# Side-chain changes in a helical minibinder against a bacterial ABM domain-containing protein

The starting design was a 70-residue minibinder that laid two helices against its target, a bacterial ABM domain-containing protein. All structures and binding effects described here were computed rather than measured.

Target sequence: MVKVALLVRLEAKPGKVAEVEDFLRGGLPLVQEEPDTTAWFALRLGPQSFGIFDAFDSEMGLQAHMAGKVAAALMEHAGELFSEPPQIERLEVLAAKLPADDEDEAL

Starting binder: QQMTTSDEMIRDFQEFMRWVWRGNKELYDADGGDDDEEVQAELARNRRKGERFMRRMRRKLRQDLRLARQ

Predicted starting complex, target first:
């Protein structure tokens, strides 16, 4: 059951939209190495606006993600890709519906 | 209320991200940047600073896990 989440908002530089899309798609194999990241979504929010929404069963999963390879890649490439510094917000999950994992099956 | 480990990590990451974003953006926007050896050297230095920052965050997580088991 997810309890905490992160919302990351990203604004692509003019002319970097395709590169931001590729960067975000490249995050999937990195986050698949994170057993404690329960859900992860790379999102288009508008023509040049993007986001990452991810959710965790615990604060420890959130902490591991902040120290993980997705976070490192974001820090390394942000100056190249984005017209604003990435904005990161911690969210409390009030309610969620995810596929019936029944514990281990979803993975 | 009391600042948690998660709140500290997010704040520290956000602050470091803003700093490195600003520095790297100026380097990527520099005239002739791809061919400028000093620009490329500074980008490499900033990448190493970022790697050190991430190692510090991982070290803090390991310490907190050990304490939480006690």
């Amino acid at each position: 059951m997810v309890k905490v989440a992160l919302l990351v908002r990203l604004e692509a530089k003019p002319g970097k939209v395709a590169e931001v899309e590729d960067f975000l798609r490249g995050g999937l194999p990195l986050v698949q190495e994170e057993p404690d990241t329960t859900a992860w979504f790379a999102l288009r929010l508008g023509p040049q606006s993007f986001g990452i929404f991810d959710a965790f069963d615990s604060e420890m999963g959130l902490q591991a993600h902040m120290a993980g390879k997705v976070a490192a890649a974001l820090m390394e490439h942000a100056g190249e890709l984005f017209s604003e510094p990435p904005q990161i917000e911690r969210l409390e999950v009030l309610a969620a519906k995810l596929p019936a994992d029944d514990e281990d099956e979803a993975l | 209320q009391q600042m948690t480990t998660s709140d500290e990590m997010i704040r520290d990451f956000q602050e470091f991200m803003r700093w490195v974003w600003r520095g790297n953006k100026e380097l990527y926007d520099a005239d002739g940047g791809d061919d400028d050896e000093e620009v490329q050297a500074e980008l490499a230095r900033n990448r190493r600073k970022g790697e050190r920052f991430m190692r510090r965050m991982r070290r803090k997580l390991r310490q907190d896990l050990r304490l939480a088991r006690q």

The binder's first helix placed Ile10, Phe13 and Met17 on a nonpolar surface that included target Leu62, Met66, Met75 and Ile88, while Trp21 lay against the target loop around Pro85. The second helix ran along the target's helical face, from target Glu76 to Met60. Each candidate was compared with the baseline, the best design up to that point. Residues below belong to the binder unless assigned to the target.

## 1. Asp7Trp + Tyr28Arg

Asp7 grazed target Arg90, and Tyr28 rested on target Gly79 and Glu80. Changing both was predicted to be strongly damaging. Trp7 lay against target Arg90, but Arg28 hardly reached the tyrosine's former partners, and the salt bridge from Asp29 to target Lys13 disappeared. Losing the ring may have loosened this end of the helix, although neither change was tested alone.

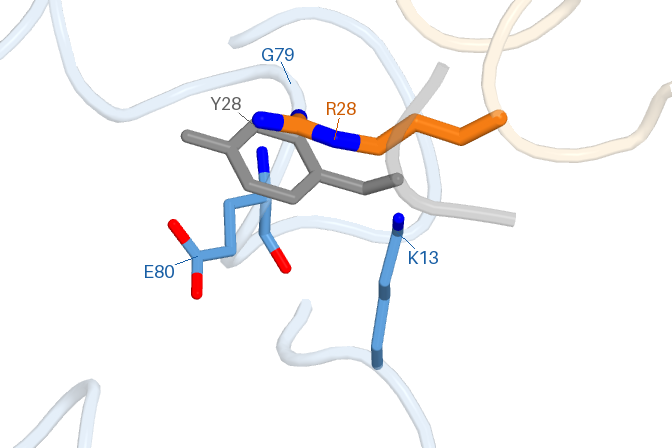
Tyr28Arg beside target Lys13, Gly79 and Glu80, with the old side chain in gray, the new one in orange and target residues in blue. In every panel, a dashed line is a polar contact in that particular model; a bond that most other predictions lack is treated as absent in the text.

## 2. Leu61Asp + Leu65Ala

Leu61 contacted target Gln63 and Ala64, and Leu65 contacted target Met60. The pair was predicted to be tolerated but offered no advantage, so the baseline stood. Asp61 kept both partners, whereas Ala65 only brushed the methionine. This end of the second helix apparently did not depend on either leucine.

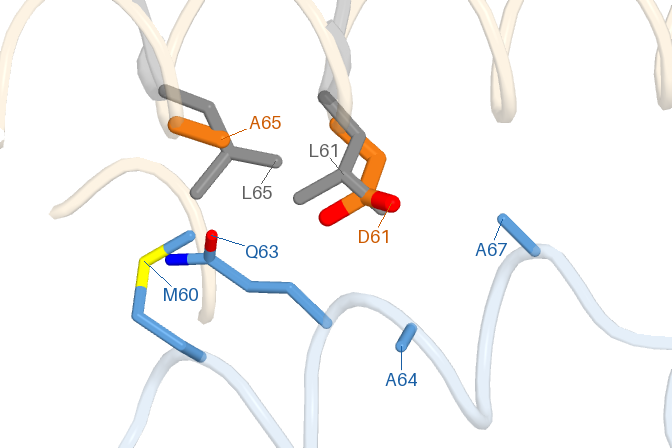
Leu61Asp + Leu65Ala with target Met60, Gln63, Ala64 and Ala67.

## 3. Arg47Glu + Phe53Gln

In the baseline, Arg47 lay against target Glu76 and Phe53 against target Met75. The modelled interface deteriorated sharply with their replacement. Neither new residue held a consistent contact with the target. Glutamate probably met repulsion from target Glu76, and glutamine removed aromatic cover from the methionine; either could account for the result.

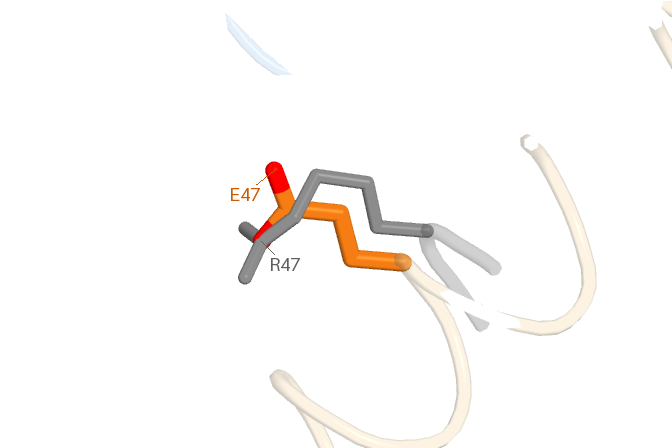
Arg47Glu, with the old binder overlaid on the new pose and no target residue near enough to draw.

## 4. Met54Leu + Leu61Lys

Met54 sat against target Ala67 and Ala72, with Leu61 farther along at target Gln63 and Ala64. The calculation strongly disfavored this candidate. It yielded no reliable binding arrangement, so contacts could not explain the result. Branched leucine may have fitted poorly where flexible methionine had lain, but the lysine could also have been responsible.

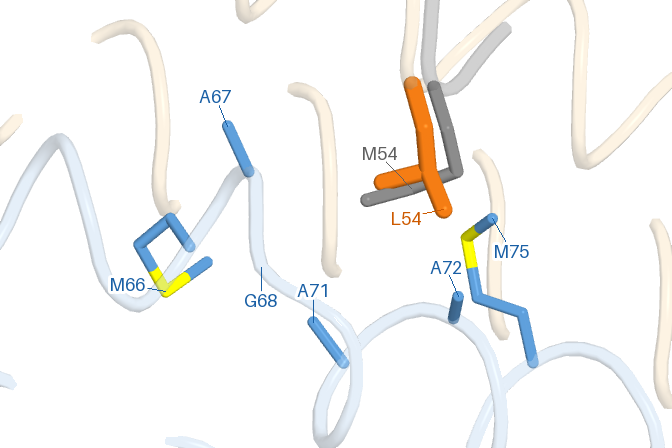
Met54Leu near target Met66, Ala67, Gly68, Ala72 and Met75.

## 5. Met17Trp

Met17 nestled among target Leu74, Met75 and Pro86. Tryptophan here was expected to hurt considerably. It touched the same residues, but Ile10 lost target Leu62 and Met66, and Arg18 lost target Pro85. The bulky ring probably shifted the first helix, at a cost that a new salt bridge between Asp34 and target Lys16 did not offset.

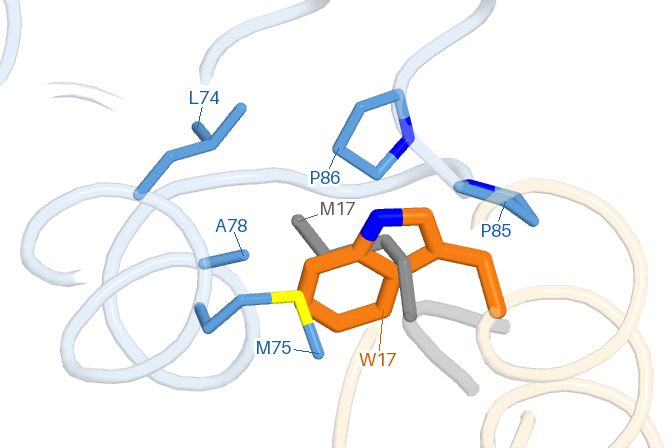
Met17Trp among target Leu74, Met75, Ala78, Pro85 and Pro86.

## 6. Ile10Thr + Gln14Met

Ile10 touched target Leu6, Leu62, Met66 and Arg90, while Gln14 hydrogen-bonded to the target backbone at Pro86 and Ile88. Together the changes were predicted to be damaging. Thr10 only skimmed its surroundings, and Met14 rested on target Gln87 and Ile88 without the hydrogen bonds. An underfilled nonpolar patch and the loss of backbone bonding were both plausible causes.

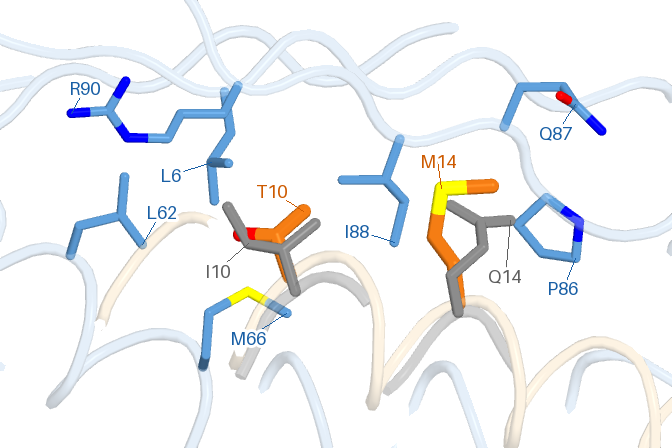
Ile10Thr + Gln14Met with target Leu6, Leu62, Met66, Pro86, Gln87, Ile88 and Arg90.

## 7. Met17Leu

Leucine replaced the methionine facing target Leu74, Met75 and Pro86. The modelled interface was essentially unchanged, and the baseline kept Met17. Leu17 preserved the same contacts. Set beside the tryptophan result, this suggested that the site suited a medium-sized hydrophobic side chain and did not require sulfur.

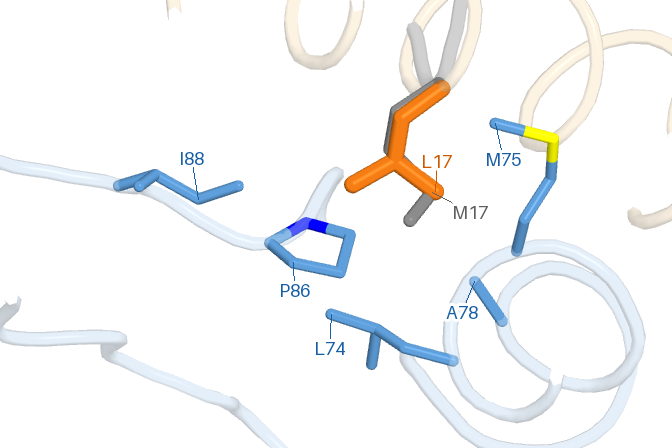
Met17Leu facing target Leu74, Met75, Ala78, Pro86 and Ile88.

## 8. Arg18Leu + Gly50Phe

Arg18 leaned on target Pro85, and Gly50 lay just within reach of target Met75. This combination was heavily disfavored by the calculation. Leu18 kept the proline contact, and Phe50 met target Ala72, Met75 and Glu76, but Arg47 lost that glutamate. The ring may have crowded a space that glycine left open, although a cost from Leu18 could not be excluded.

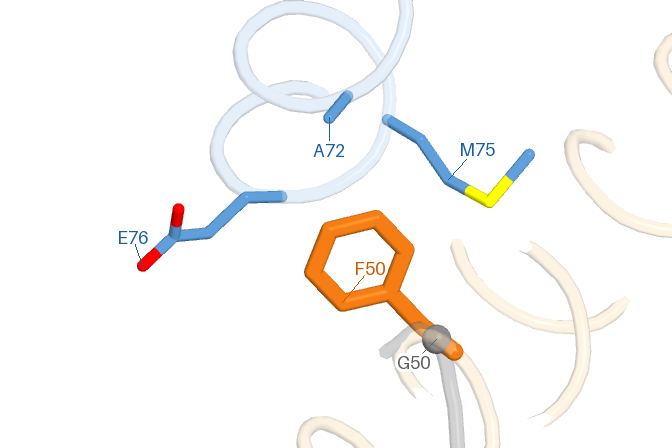
Gly50Phe opposite target Ala72, Met75 and Glu76.

## 9. Met9Leu

Met9 rested against target Gln63. Leucine was predicted to be tolerated without benefit and was not carried forward. It kept that contact and also reached target Met66. The two similarly sized nonpolar residues appeared interchangeable here, despite the added contact.

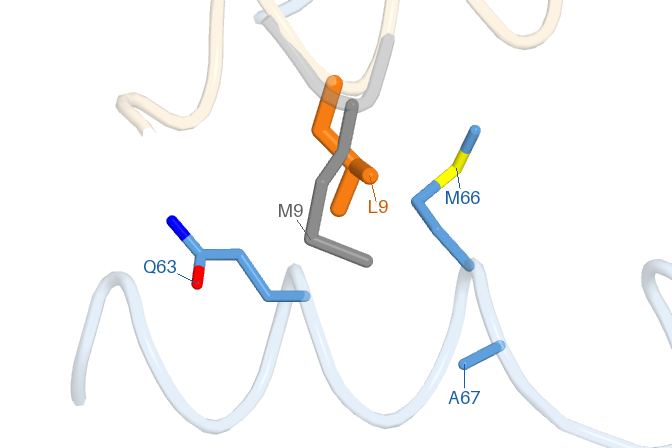
Met9Leu beside target Gln63, Met66 and Ala67.

## 10. Ser6Thr + Ile10Met

Ser6 hydrogen-bonded to target Glu59 and Gln63, and Ile10 met target Leu6, Leu62, Met66 and Arg90. The changes were expected neither to help nor to hurt, leaving the baseline in place. Thr6 kept the hydrogen bonds and took over target Leu62 and Arg90, while Met10 touched target Leu6, Met66 and Ile88. Conserving both the hydroxyl and the hydrophobic bulk probably preserved the fit.

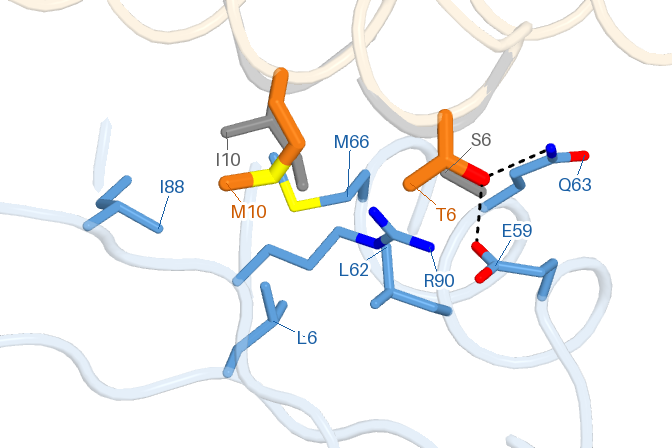
Ser6Thr + Ile10Met with target Leu6, Glu59, Leu62, Gln63, Met66, Ile88 and Arg90.

## 11. Thr5Glu + Met54Ser

Thr5, in the loop before the first helix, touched target Gln63, and Met54 spanned target Ala67 and Ala72. The predicted damage from replacing them was severe. The binder could not be placed with confidence, leaving no contacts to interpret. Serine may have been too short to fill the methionine's space, and the contribution of Glu5 remained unknown.

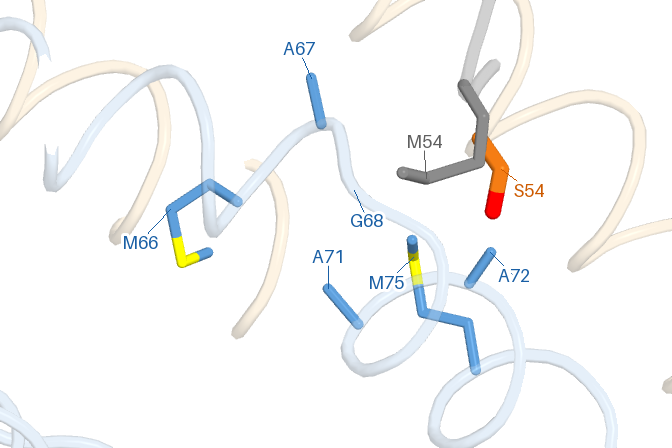
Met54Ser near target Ala67, Gly68, Ala71 and Ala72.

## 12. Asp7Gln + Met54Ala

Asp7 made only glancing contact with target Arg90, whereas Met54 lay directly on target Ala67 and Ala72. The calculation disfavored the new pair by a wide margin. Again, no dependable pose emerged. Shortening Met54 seemed the likelier cause, given the marginal contact at position 7, but the effects were not separated.

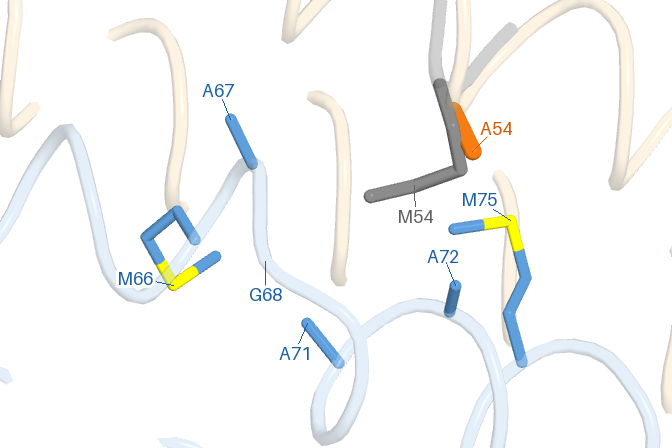
Met54Ala with target Met66, Ala67, Ala71, Ala72 and Met75.

## 13. Met54Gln + Leu65Ser

Polar residues replaced Met54, on target Ala67 and Ala72, and Leu65, on target Met60. The modelled interface deteriorated, though less than in the other Met54 candidates. Gln54 hydrogen-bonded to the backbone of target Gly68 and touched target Ala72 and Met75, while Ser65 scarcely reached target Met60. Glutamine's long, flexible chain may have partly imitated methionine, but either change could have caused the decline.

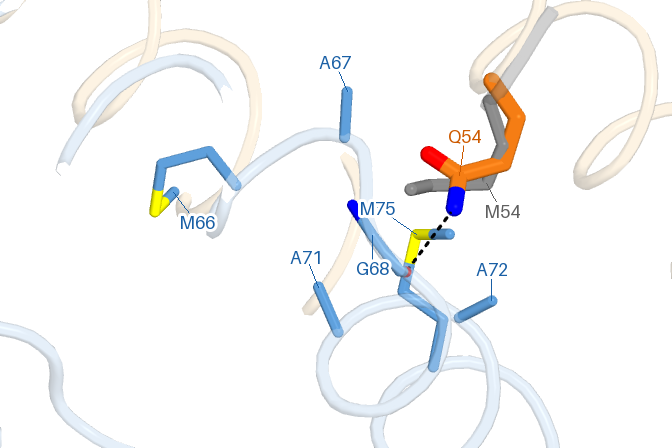
Met54Gln beside target Ala67, Gly68, Ala72 and Met75.

## 14. Phe53Pro

Phe53 covered target Met75 from within the second helix. Proline was predicted to be highly damaging. The model gave no trustworthy placement of the binder. Like the earlier glutamine, proline removed the aromatic ring, and because it lacks a backbone amide hydrogen, it probably disturbed the helix as well.

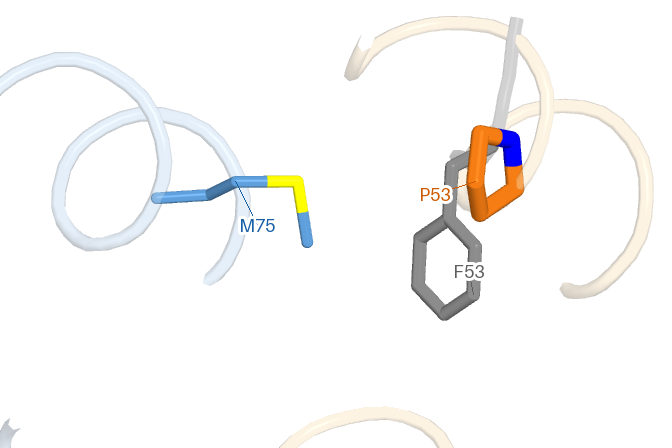
Phe53Pro next to target Met75.

## 15. Asp31Glu + Asp64Asn

Neither Asp31, in the connecting loop, nor Asp64, in the second helix, had a stable target contact. Changing them was predicted to be advantageous, and this candidate became the baseline. Glu31 still found no lasting partner, but Asn64 rested on target Met60 and hydrogen-bonded to target Gln63. The neutral amide, which can donate a hydrogen bond as aspartate cannot, was the likelier source of the gain, although it was not tested alone.

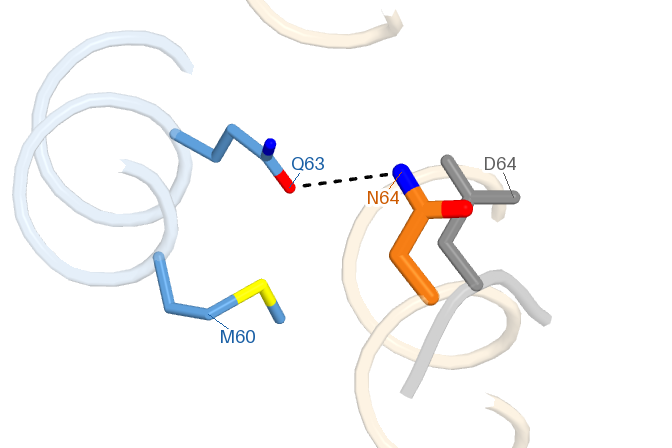
Asp64Asn with target Met60 and Gln63.

## 16. Phe13Val + Met17Glu

In the new baseline, Phe13 contacted target Met66, Ala71, Met75 and Ile88, and Met17 contacted target Leu74, Met75, Ala78 and Pro86. The replacements were expected to hurt badly. Val13 retained only target Met66, and Glu17 only target Met75. Shrinking one side chain and charging the other probably left the central nonpolar surface poorly covered.

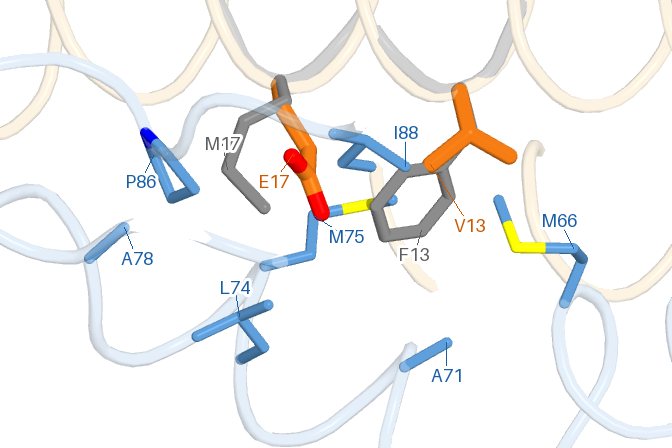
Phe13Val + Met17Glu among target Met66, Ala71, Leu74, Met75, Ala78, Pro86 and Ile88.

## 17. Glu42Ala

Glu42, in the second helix, made no persistent contact with the target. The calculation was indifferent to alanine, so the glutamate stayed. Ala42 was equally uninvolved, which suggested that this position contributed little to the interface.

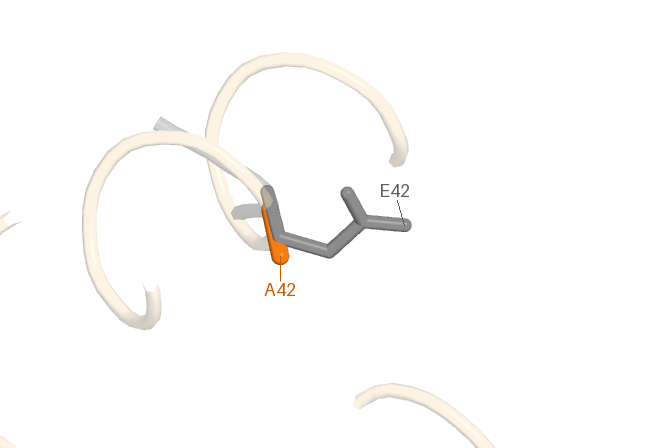
Glu42Ala, with no target residue close enough to be shown.

## 18. Leu65Ile

Leu65 lay against target Met60. With isoleucine the modelled interface improved, and the change was kept. Ile65 held the same contact and Leu61 now reached target Met60 too, while Thr5 lost target Gln63. The different branching may have seated the helix end more snugly, a refinement at a position where alanine had earlier been tolerated alongside Leu61Asp.

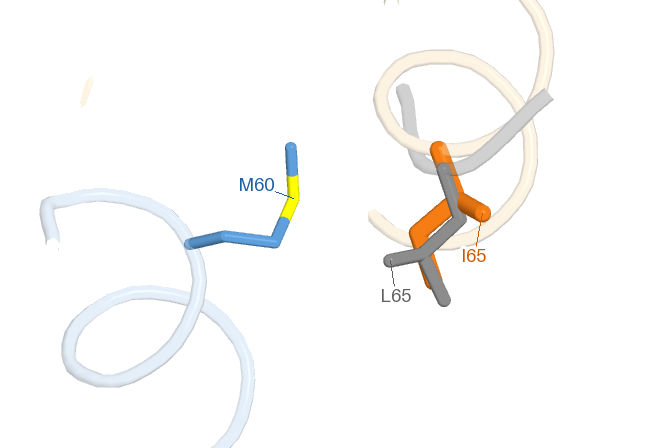
Leu65Ile beside target Met60.

## The final design and the target's preferences

The best design carried Asp31Glu + Asp64Asn + Leu65Ile. The calculation favored it over the starting design and modelled its interface with confidence.

Final binder: QQMTTSDEMIRDFQEFMRWVWRGNKELYDAEGGDDDEEVQAELARNRRKGERFMRRMRRKLRQNIRLARQ

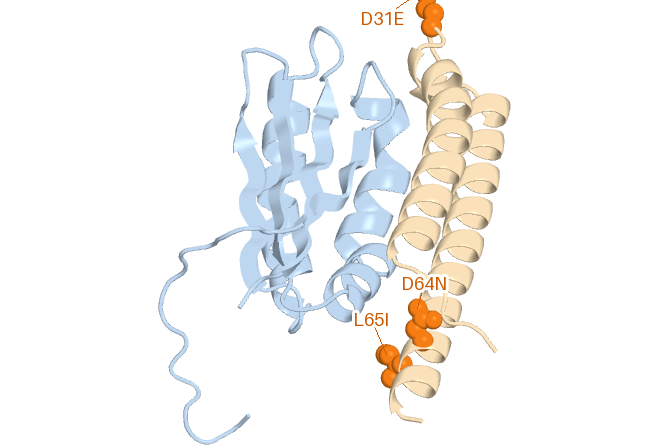
The whole final complex, with the target in pale blue, the binder in pale orange and side chains that differ from the start as orange spheres.

The predictions favored hydrophobic cover for the target surface around Met66, Met75 and Ile88: isoleucine or methionine at binder position 10, phenylalanine at 13 and 53, methionine or leucine at 9 and 17, and methionine at 54. Around this core they favored a hydroxyl at 6, glutamine at 14, tyrosine at 28 and arginine at 47. The predicted gains appeared to arise at the edge near target Met60 and Gln63, with asparagine at 64 and isoleucine at 65. Trp21 made broad contact with the target but was never varied.

The calculation disfavored candidates with smaller or polar core residues, extra bulk at 17 or 50, an acid facing target Glu76, or proline at 53, and it disfavored every candidate that replaced Met54. Many of these preferences came from paired changes, so they are firmest where a single change isolated them, as with Met17Trp, Phe53Pro and Leu65Ile.